Scientist: How does a small helical binder grip a surface that mixes exposed aromatic rings with polar and charged loops? It has to cover the greasy parts without stranding polar groups away from water. Our target is a YdhG-like domain-containing protein from Micrococcales.

The target sequence is: MENRNPDVDLWLENYDNPQRELVAKIRAFILDCDPAVKEAIKWQAPTFMYKGNIASFFPKAKKNVTLMFHQGASIQDEDGLLEGDGEVSRVARFVDGADFEAKKSALRTVILAWIHERS

The starting minibinder is: MKSKAELRRELRSVMLQIISILRFLKAQGIDVKKVVYEKVPGLGSVVKKYAAYLRRDPGSVSAEEIEELLREARRVLRQLQ

Predicted structure:
């Protein structure tokens, strides 16, 4: 894919976490939502961007894969994927591959909602 | 020309974004003081000024003061992103 960044590949190769394969799967899915989505390592975490930072993986989480949506409160979240009640940020959690499969349509909707608002 | 109320809302939004990033880094075990405060000019100043701002009566703070703090906060946020 044109929007893949080798720095994130390297980060994943060195990511010693039981959830590494699920992280890689979710990363690939997010990049596939739209070719304009970019990625980089920011502040030691894989981060997805489209005219601003969409979300970053939370690398220390071991019980689930956690995505931090830095401005998640502003994203239209029809399916209720995003968790939290703060004024700015939200999180999405995926406990395993089956949970991700159940939630991936909602994740796509959130990613595309971010892009739509900035288009 | 933005109203004072609009400026207050924008300042709060920018500062909450800054604080959210710092909390995210802290939760990862990063020494935020050593790694971030030392490398982002004005971060310490902005956080301190915002804390002082929050202690003041809203009517006692001029639009110009809010605009200046907002400009500083935006500069800091850009460096964190």
């Amino acid at each position: 894919m044109e929007n893949r960044n080798p720095d994130v590949d390297l980060w994943l190769e060195n990511y010693d976490n039981p959830q590494r394969e699920l992280v890689a799967k979710i990363r690939a899915f997010i990049l596939d939502c739209d070719p304009a989505v970019k990625e980089a390592i920011k502040w030691q975490a894989p981060t997805f961007m489209y005219k601003g930072n969409i979300a970053s993986f939370f690398p220390k989480a071991k019980k689930n894969v956690t995505l931090m949506f830095h401005q998640g409160a502003s994203i239209q979240d029809e399916d209720g994927l995003l968790e939290g009640d703060g004024e700015v940020s939200r999180v999405a959690r995926f406990v395993d591959g089956a949970d991700f499969e159940a939630k991936k349509s909602a994740l796509r909707t959130v990613i595309l909602a971010w892009i739509h608002e900035r288009s | 020309m933005k109203s004072k109320a609009e400026l207050r809302r924008e300042l709060r939004s920018v500062m909450l974004q800054i604080i959210s990033i710092l909390r995210f880094l802290k939760a990862q075990g990063i020494d935020v003081k050593k790694v971030v405060y030392e490398k982002v000019p004005g971060l310490g100043s902005v956080v301190k000024k915002y804390a002082a701002y929050l202690r003041r009566d809203p009517g006692s703070v001029s639009a110009e003061e809010i605009e200046e703090l907002l400009r500083e906060a935006r500069r800091v946020l850009r460096q964190l992103q």

Colleague: The binder's first helix lies across the site, with its F24 against the target's A45, S56, F58 and M68, and its L25 and L80 against the target's W43. All the structures and binding effects we discuss are computed, with none measured.

Scientist: What does the mutation L16A, in that first helix, do?

Colleague: It is predicted to improve binding, so we keep it. Alanine still touches the target's E87 and V88, as leucine did. The binder's R12 adds packing against E87, and its Q28 gains a hydrogen bond to the target's W43 backbone. The smaller side chain may let the helix settle better.

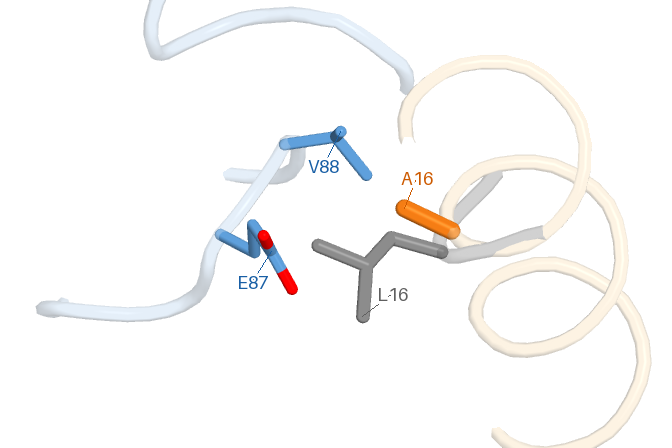
L16A beside target E87 and V88, with the old side chain gray, the new one orange and target residues blue. Dashes in these pictures mark polar contacts in a single prediction; the description keeps to bonds found in a majority of the models.

Scientist: Suppose we add Q28N/Q81E, in the first helix and at the C-terminus.

Colleague: That candidate is expected to be a stronger binder and becomes the best design so far. The shorter amide of N28 keeps the hydrogen bond to the target's W43 backbone and the contact with P59, but leaves F58. The binder's F24 now reaches the target's H70. Residue 81 only grazes the target before and after, though neither mutation can be credited alone.

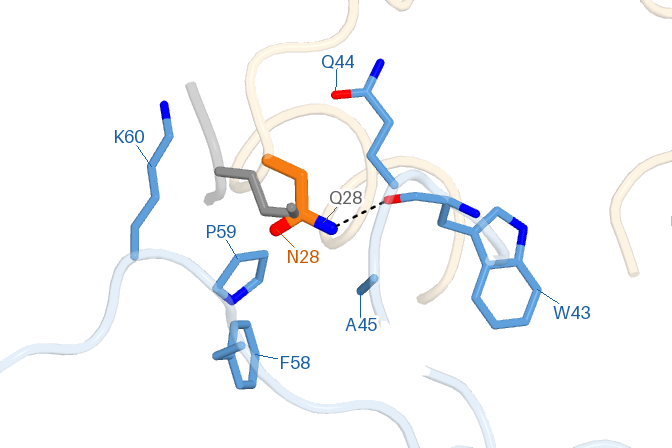
Q28N among target W43, Q44, A45, F58, P59 and K60.

Scientist: And N28K at the same spot?

Colleague: It scores far below the best design so far, and no reliable bound arrangement emerges. Asparagine offers a compact hydrogen-bonding group to the target's W43 backbone. A long, charged lysine probably fits poorly there, particularly with the target's K60 nearby.

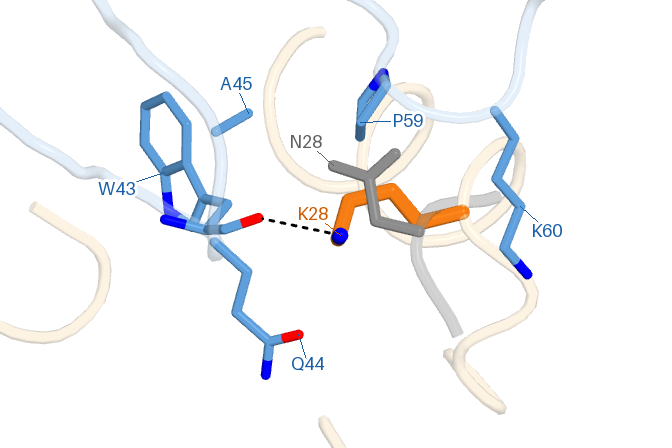
N28K near target W43, P59 and K60.

Scientist: What about L25N/I30L, in the first helix and the following loop?

Colleague: The pair is predicted to impair binding. N25 still meets the target's W43, while L30 keeps isoleucine's contact with Q44 and adds W43. Other contacts appear, but the binder's N28 and L80 both lose their hydrogen bonds to W43, and its F24 leaves the target's H70. A polar amide may cover tryptophan poorly, although either mutation could be responsible.

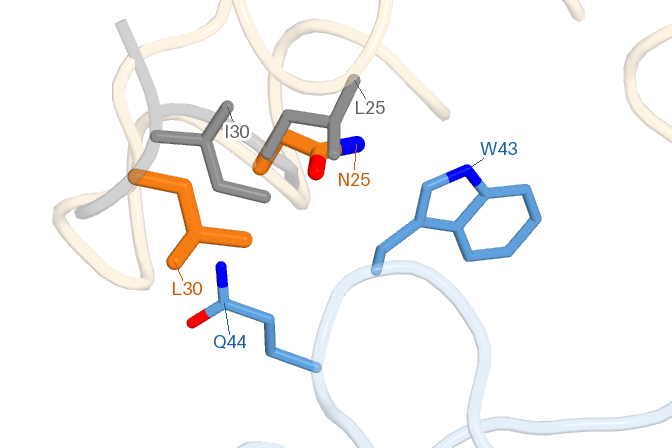
L25N/I30L beside target W43 and Q44.

Scientist: How does L25K fare on its own?

Colleague: It is expected to reduce affinity. Lysine touches the target's W43 just as leucine does, so the contacts don't explain the drop. One possibility is that this spot disfavors a charged, flexible side chain.

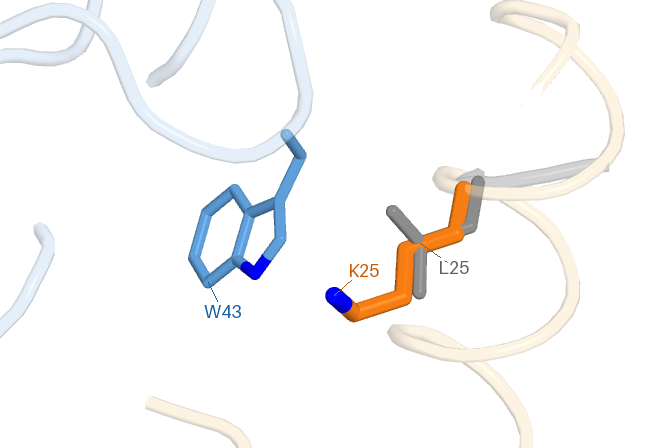
L25K next to target W43.

Scientist: One helical turn earlier, what happens with I21V?

Colleague: This candidate is expected to be a weaker binder. Isoleucine reaches the target's W43, whereas valine, one carbon shorter, makes no consistent contact with the target. That likely leaves part of the ring less well covered.

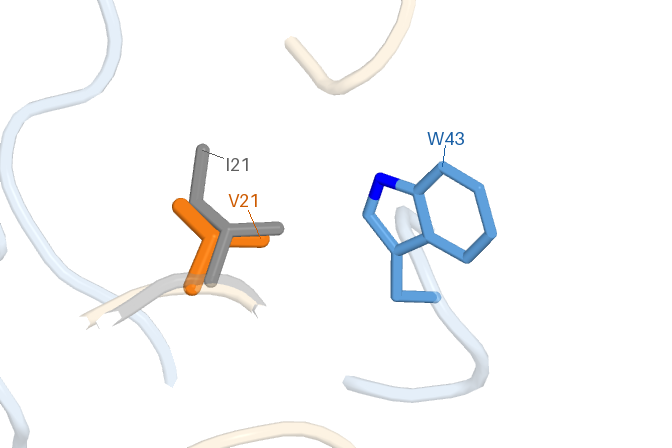
I21V and target W43.

Scientist: Take G29E, in the loop after the first helix.

Colleague: It is predicted to be deleterious. Glutamate might seem a natural partner for the target's K60, but like glycine it only brushes that residue. The binder's N28 gains contact with the target's F58 but loses its hydrogen bond to W43, and F24 slips off the target's H70. Glycine may permit a turn that positions the end of the helix.

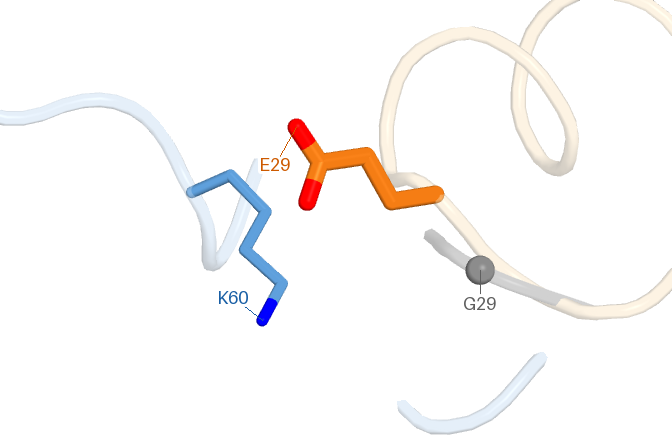
G29E near target K60.

Scientist: What of N28Q/V47L, which also alters the third helix?

Colleague: It scores below the best design so far. Q28 stays against the target's P59, but the hydrogen bond to W43 gives way to a backbone-mediated one with K60. Residue 47 has no lasting target contact in either form. Glutamine did bond to W43 in an earlier candidate, so its length alone is no explanation, and V47L may contribute from within the binder.

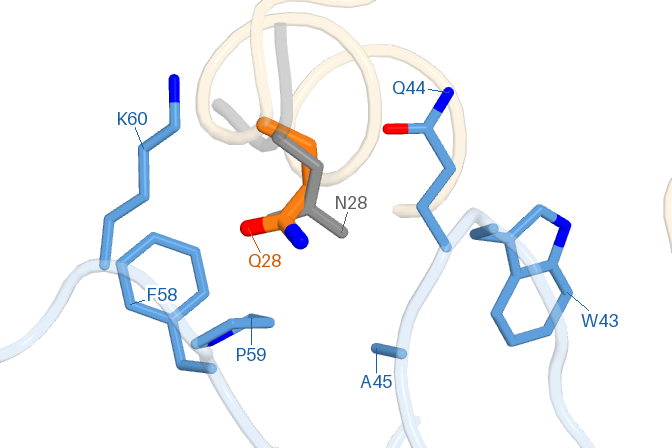
N28Q among target W43, F58, P59 and K60.

Scientist: Back in the middle of the first helix, how about S20L?

Colleague: That is predicted to impair binding severely. Serine sits lightly by the target's M68, V88 and S89. Leucine presses against M68, H70 and S89, while the binder's F24 loses H70. The extra bulk seems to crowd the site, so added contact need not mean a better fit.

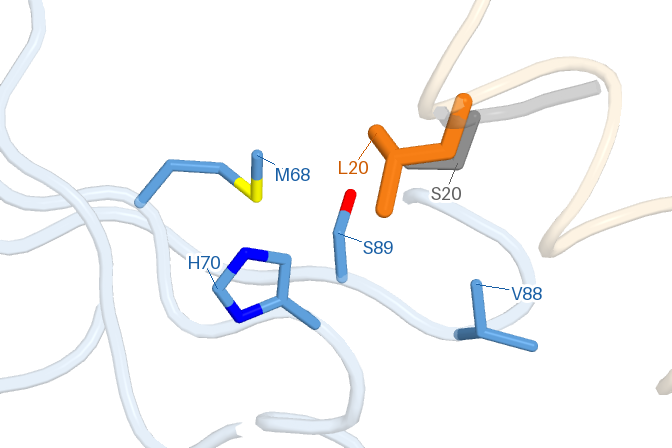
S20L by target M68, H70, V88 and S89.

Scientist: And if we make F24N, a turn further along?

Colleague: The candidate is expected to be a far weaker binder, and its placement on the target becomes uncertain. Phenylalanine spans the target's A45, S56 and M68 on the strands and W43, F58 and H70 in the loops. A small polar amide presumably cannot fill that largely nonpolar hollow.

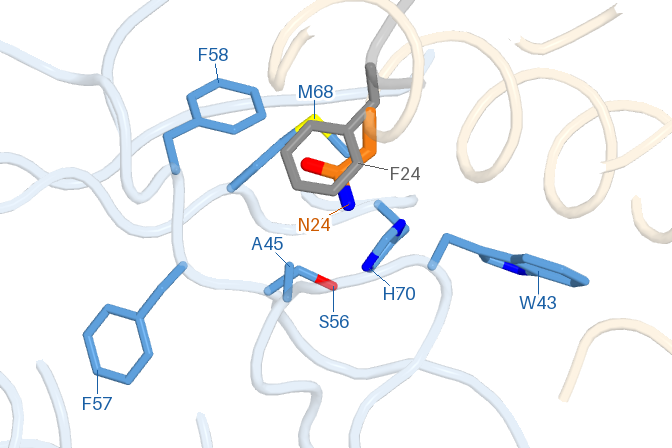
F24N amid target W43, A45, S56, F58, M68 and H70.

Scientist: What does R12Y do, earlier in the helix?

Colleague: It is expected to reduce affinity. Arginine forms a salt bridge with the target's E87. Tyrosine still lies against E87 and hydrogen bonds to it, but cannot pair charges, which probably matters. The binder's A16 also loses the target's E87, and its F24 loses H70.

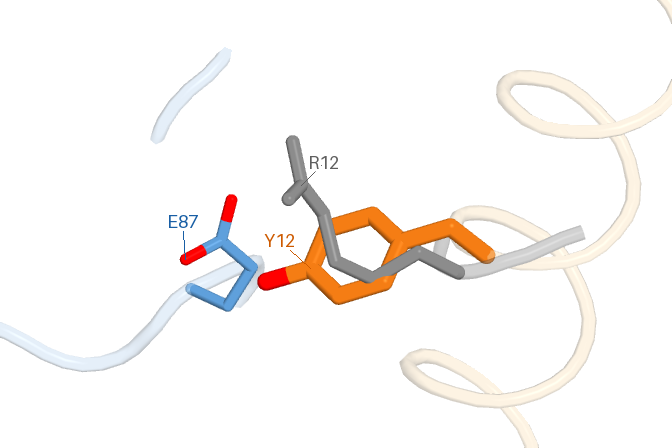
R12Y facing target E87.

Scientist: Returning to binder position 25, what about L25V?

Colleague: It is predicted to improve binding greatly, making this the best design so far. Valine keeps leucine's contact with the target's W43. The binder's V35, in the second helix, and L80, in the fourth, now pack against that tryptophan too, while I21 lets go. A compact nonpolar residue may leave room for the ring to nestle among the helices. Evidently the I21 contact is dispensable in this arrangement.

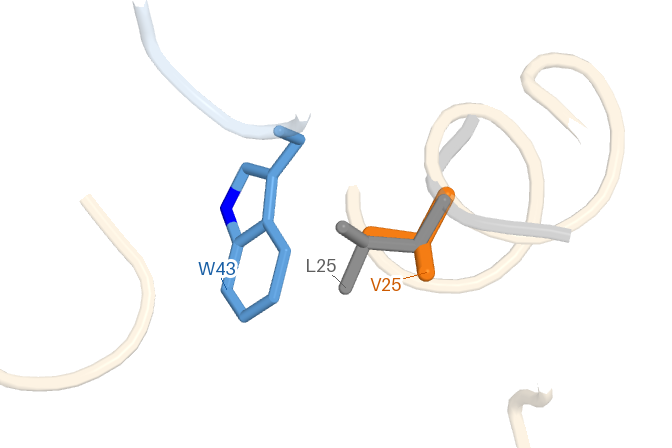
L25V against target W43.

Scientist: With valine in place, how does L54A in the third helix do?

Colleague: It is predicted to be neutral and is not carried forward. Neither leucine nor alanine engages the target consistently, so there is little at the interface to change.

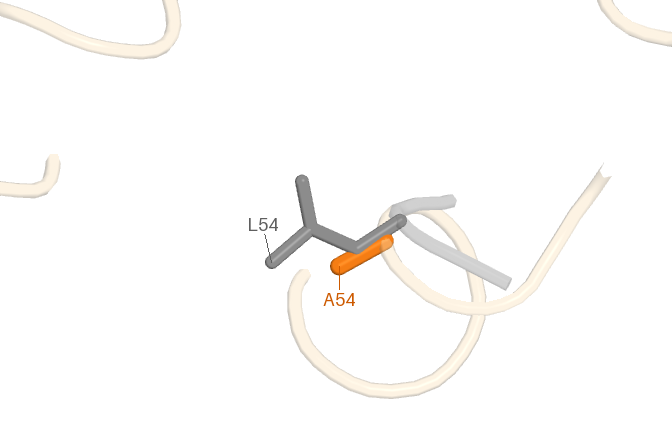
L54A, with no target residue close enough to be drawn.

Scientist: What about valine at binder position 24, F24V?

Colleague: It scores far below the best design so far. Of the target residues that phenylalanine spans, valine retains only M68. The binder's R23 picks up M68 and a hydrogen bond to the target's S89, while A16 loses the target's E87. Being nonpolar is apparently insufficient without the ring's reach.

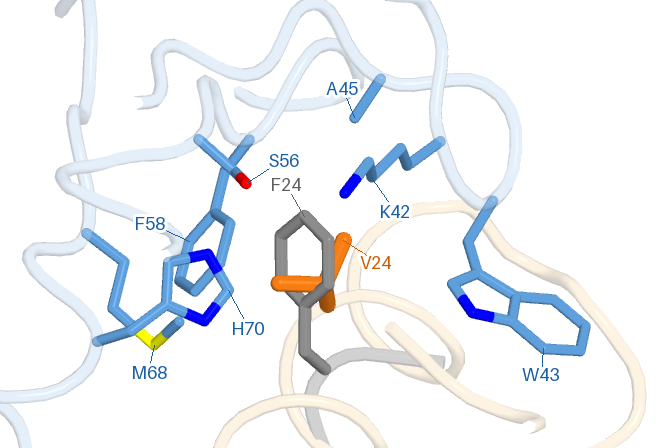
F24V among target W43, A45, S56, F58, M68 and H70.

Scientist: And the pair F24I/G29D?

Colleague: It is predicted to be strongly deleterious, with no trustworthy complex to inspect. Isoleucine lacks the flat ring that fills the hollow, and aspartate replaces the loop glycine near the target's K60. Other mutations at each position score lower, so both could contribute.

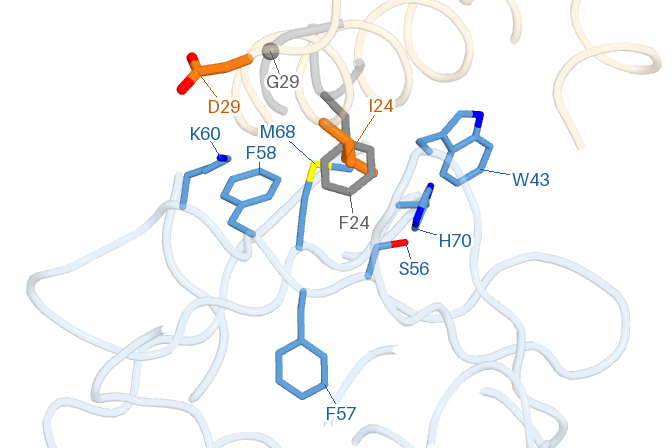
F24I/G29D with target W43, F58, K60, M68 and H70.

Scientist: How does F24E come out?

Colleague: It is expected to reduce affinity sharply, and again the binder finds no dependable position. Glutamate would give up the ring's broad packing and put a charge beside the target's F58 and M68, where shedding water is probably costly.

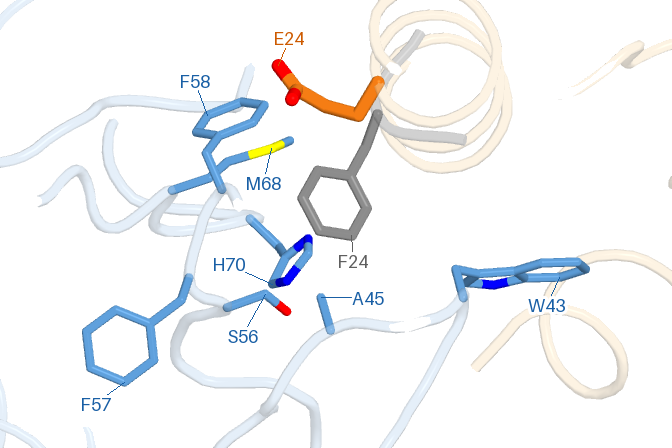
F24E laid onto the earlier design's pose, among target W43, A45, S56, F58, M68 and H70.

Scientist: Which design is best overall?

Colleague: The one carrying L16A/L25V/Q28N/Q81E. It is expected to be a much stronger binder than the start, and its interface is modelled with confidence.

Its sequence is: MKSKAELRRELRSVMAQIISILRFVKANGIDVKKVVYEKVPGLGSVVKKYAAYLRRDPGSVSAEEIEELLREARRVLRQLE

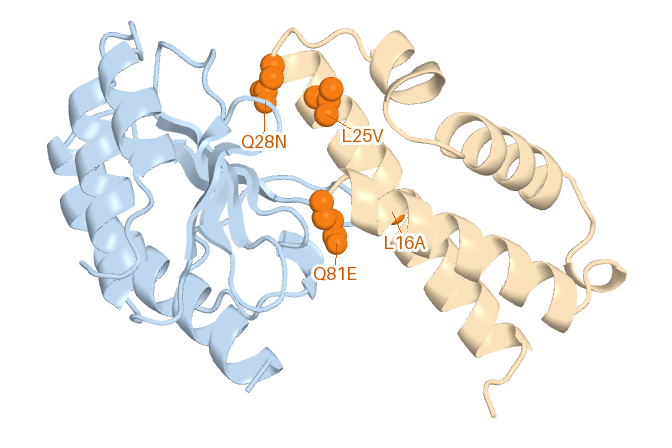
The final complex, with the target pale blue, the binder pale orange and side chains that differ from the start as orange spheres.

Scientist: So what does this target want from a binder?

Colleague: The predictions favor phenylalanine at binder position 24, filling the hollow by the target's F58, M68 and H70. They favor a nonpolar cradle for the target's W43, made from a compact V25 with I30, V35 and L80, and secured by hydrogen bonds from N28 and the L80 backbone. Further along, the binder's R12 pairs with the target's E87, a small A16 sits against E87 and V88, and Q17 hydrogen bonds to the target's Q71, though position 17 is never varied.

On the binder, the predictions argue against smaller or polar replacements for F24, leucine's bulk at 20, lysine at 25 or 28, and giving up the charge at 12 or the glycine at 29.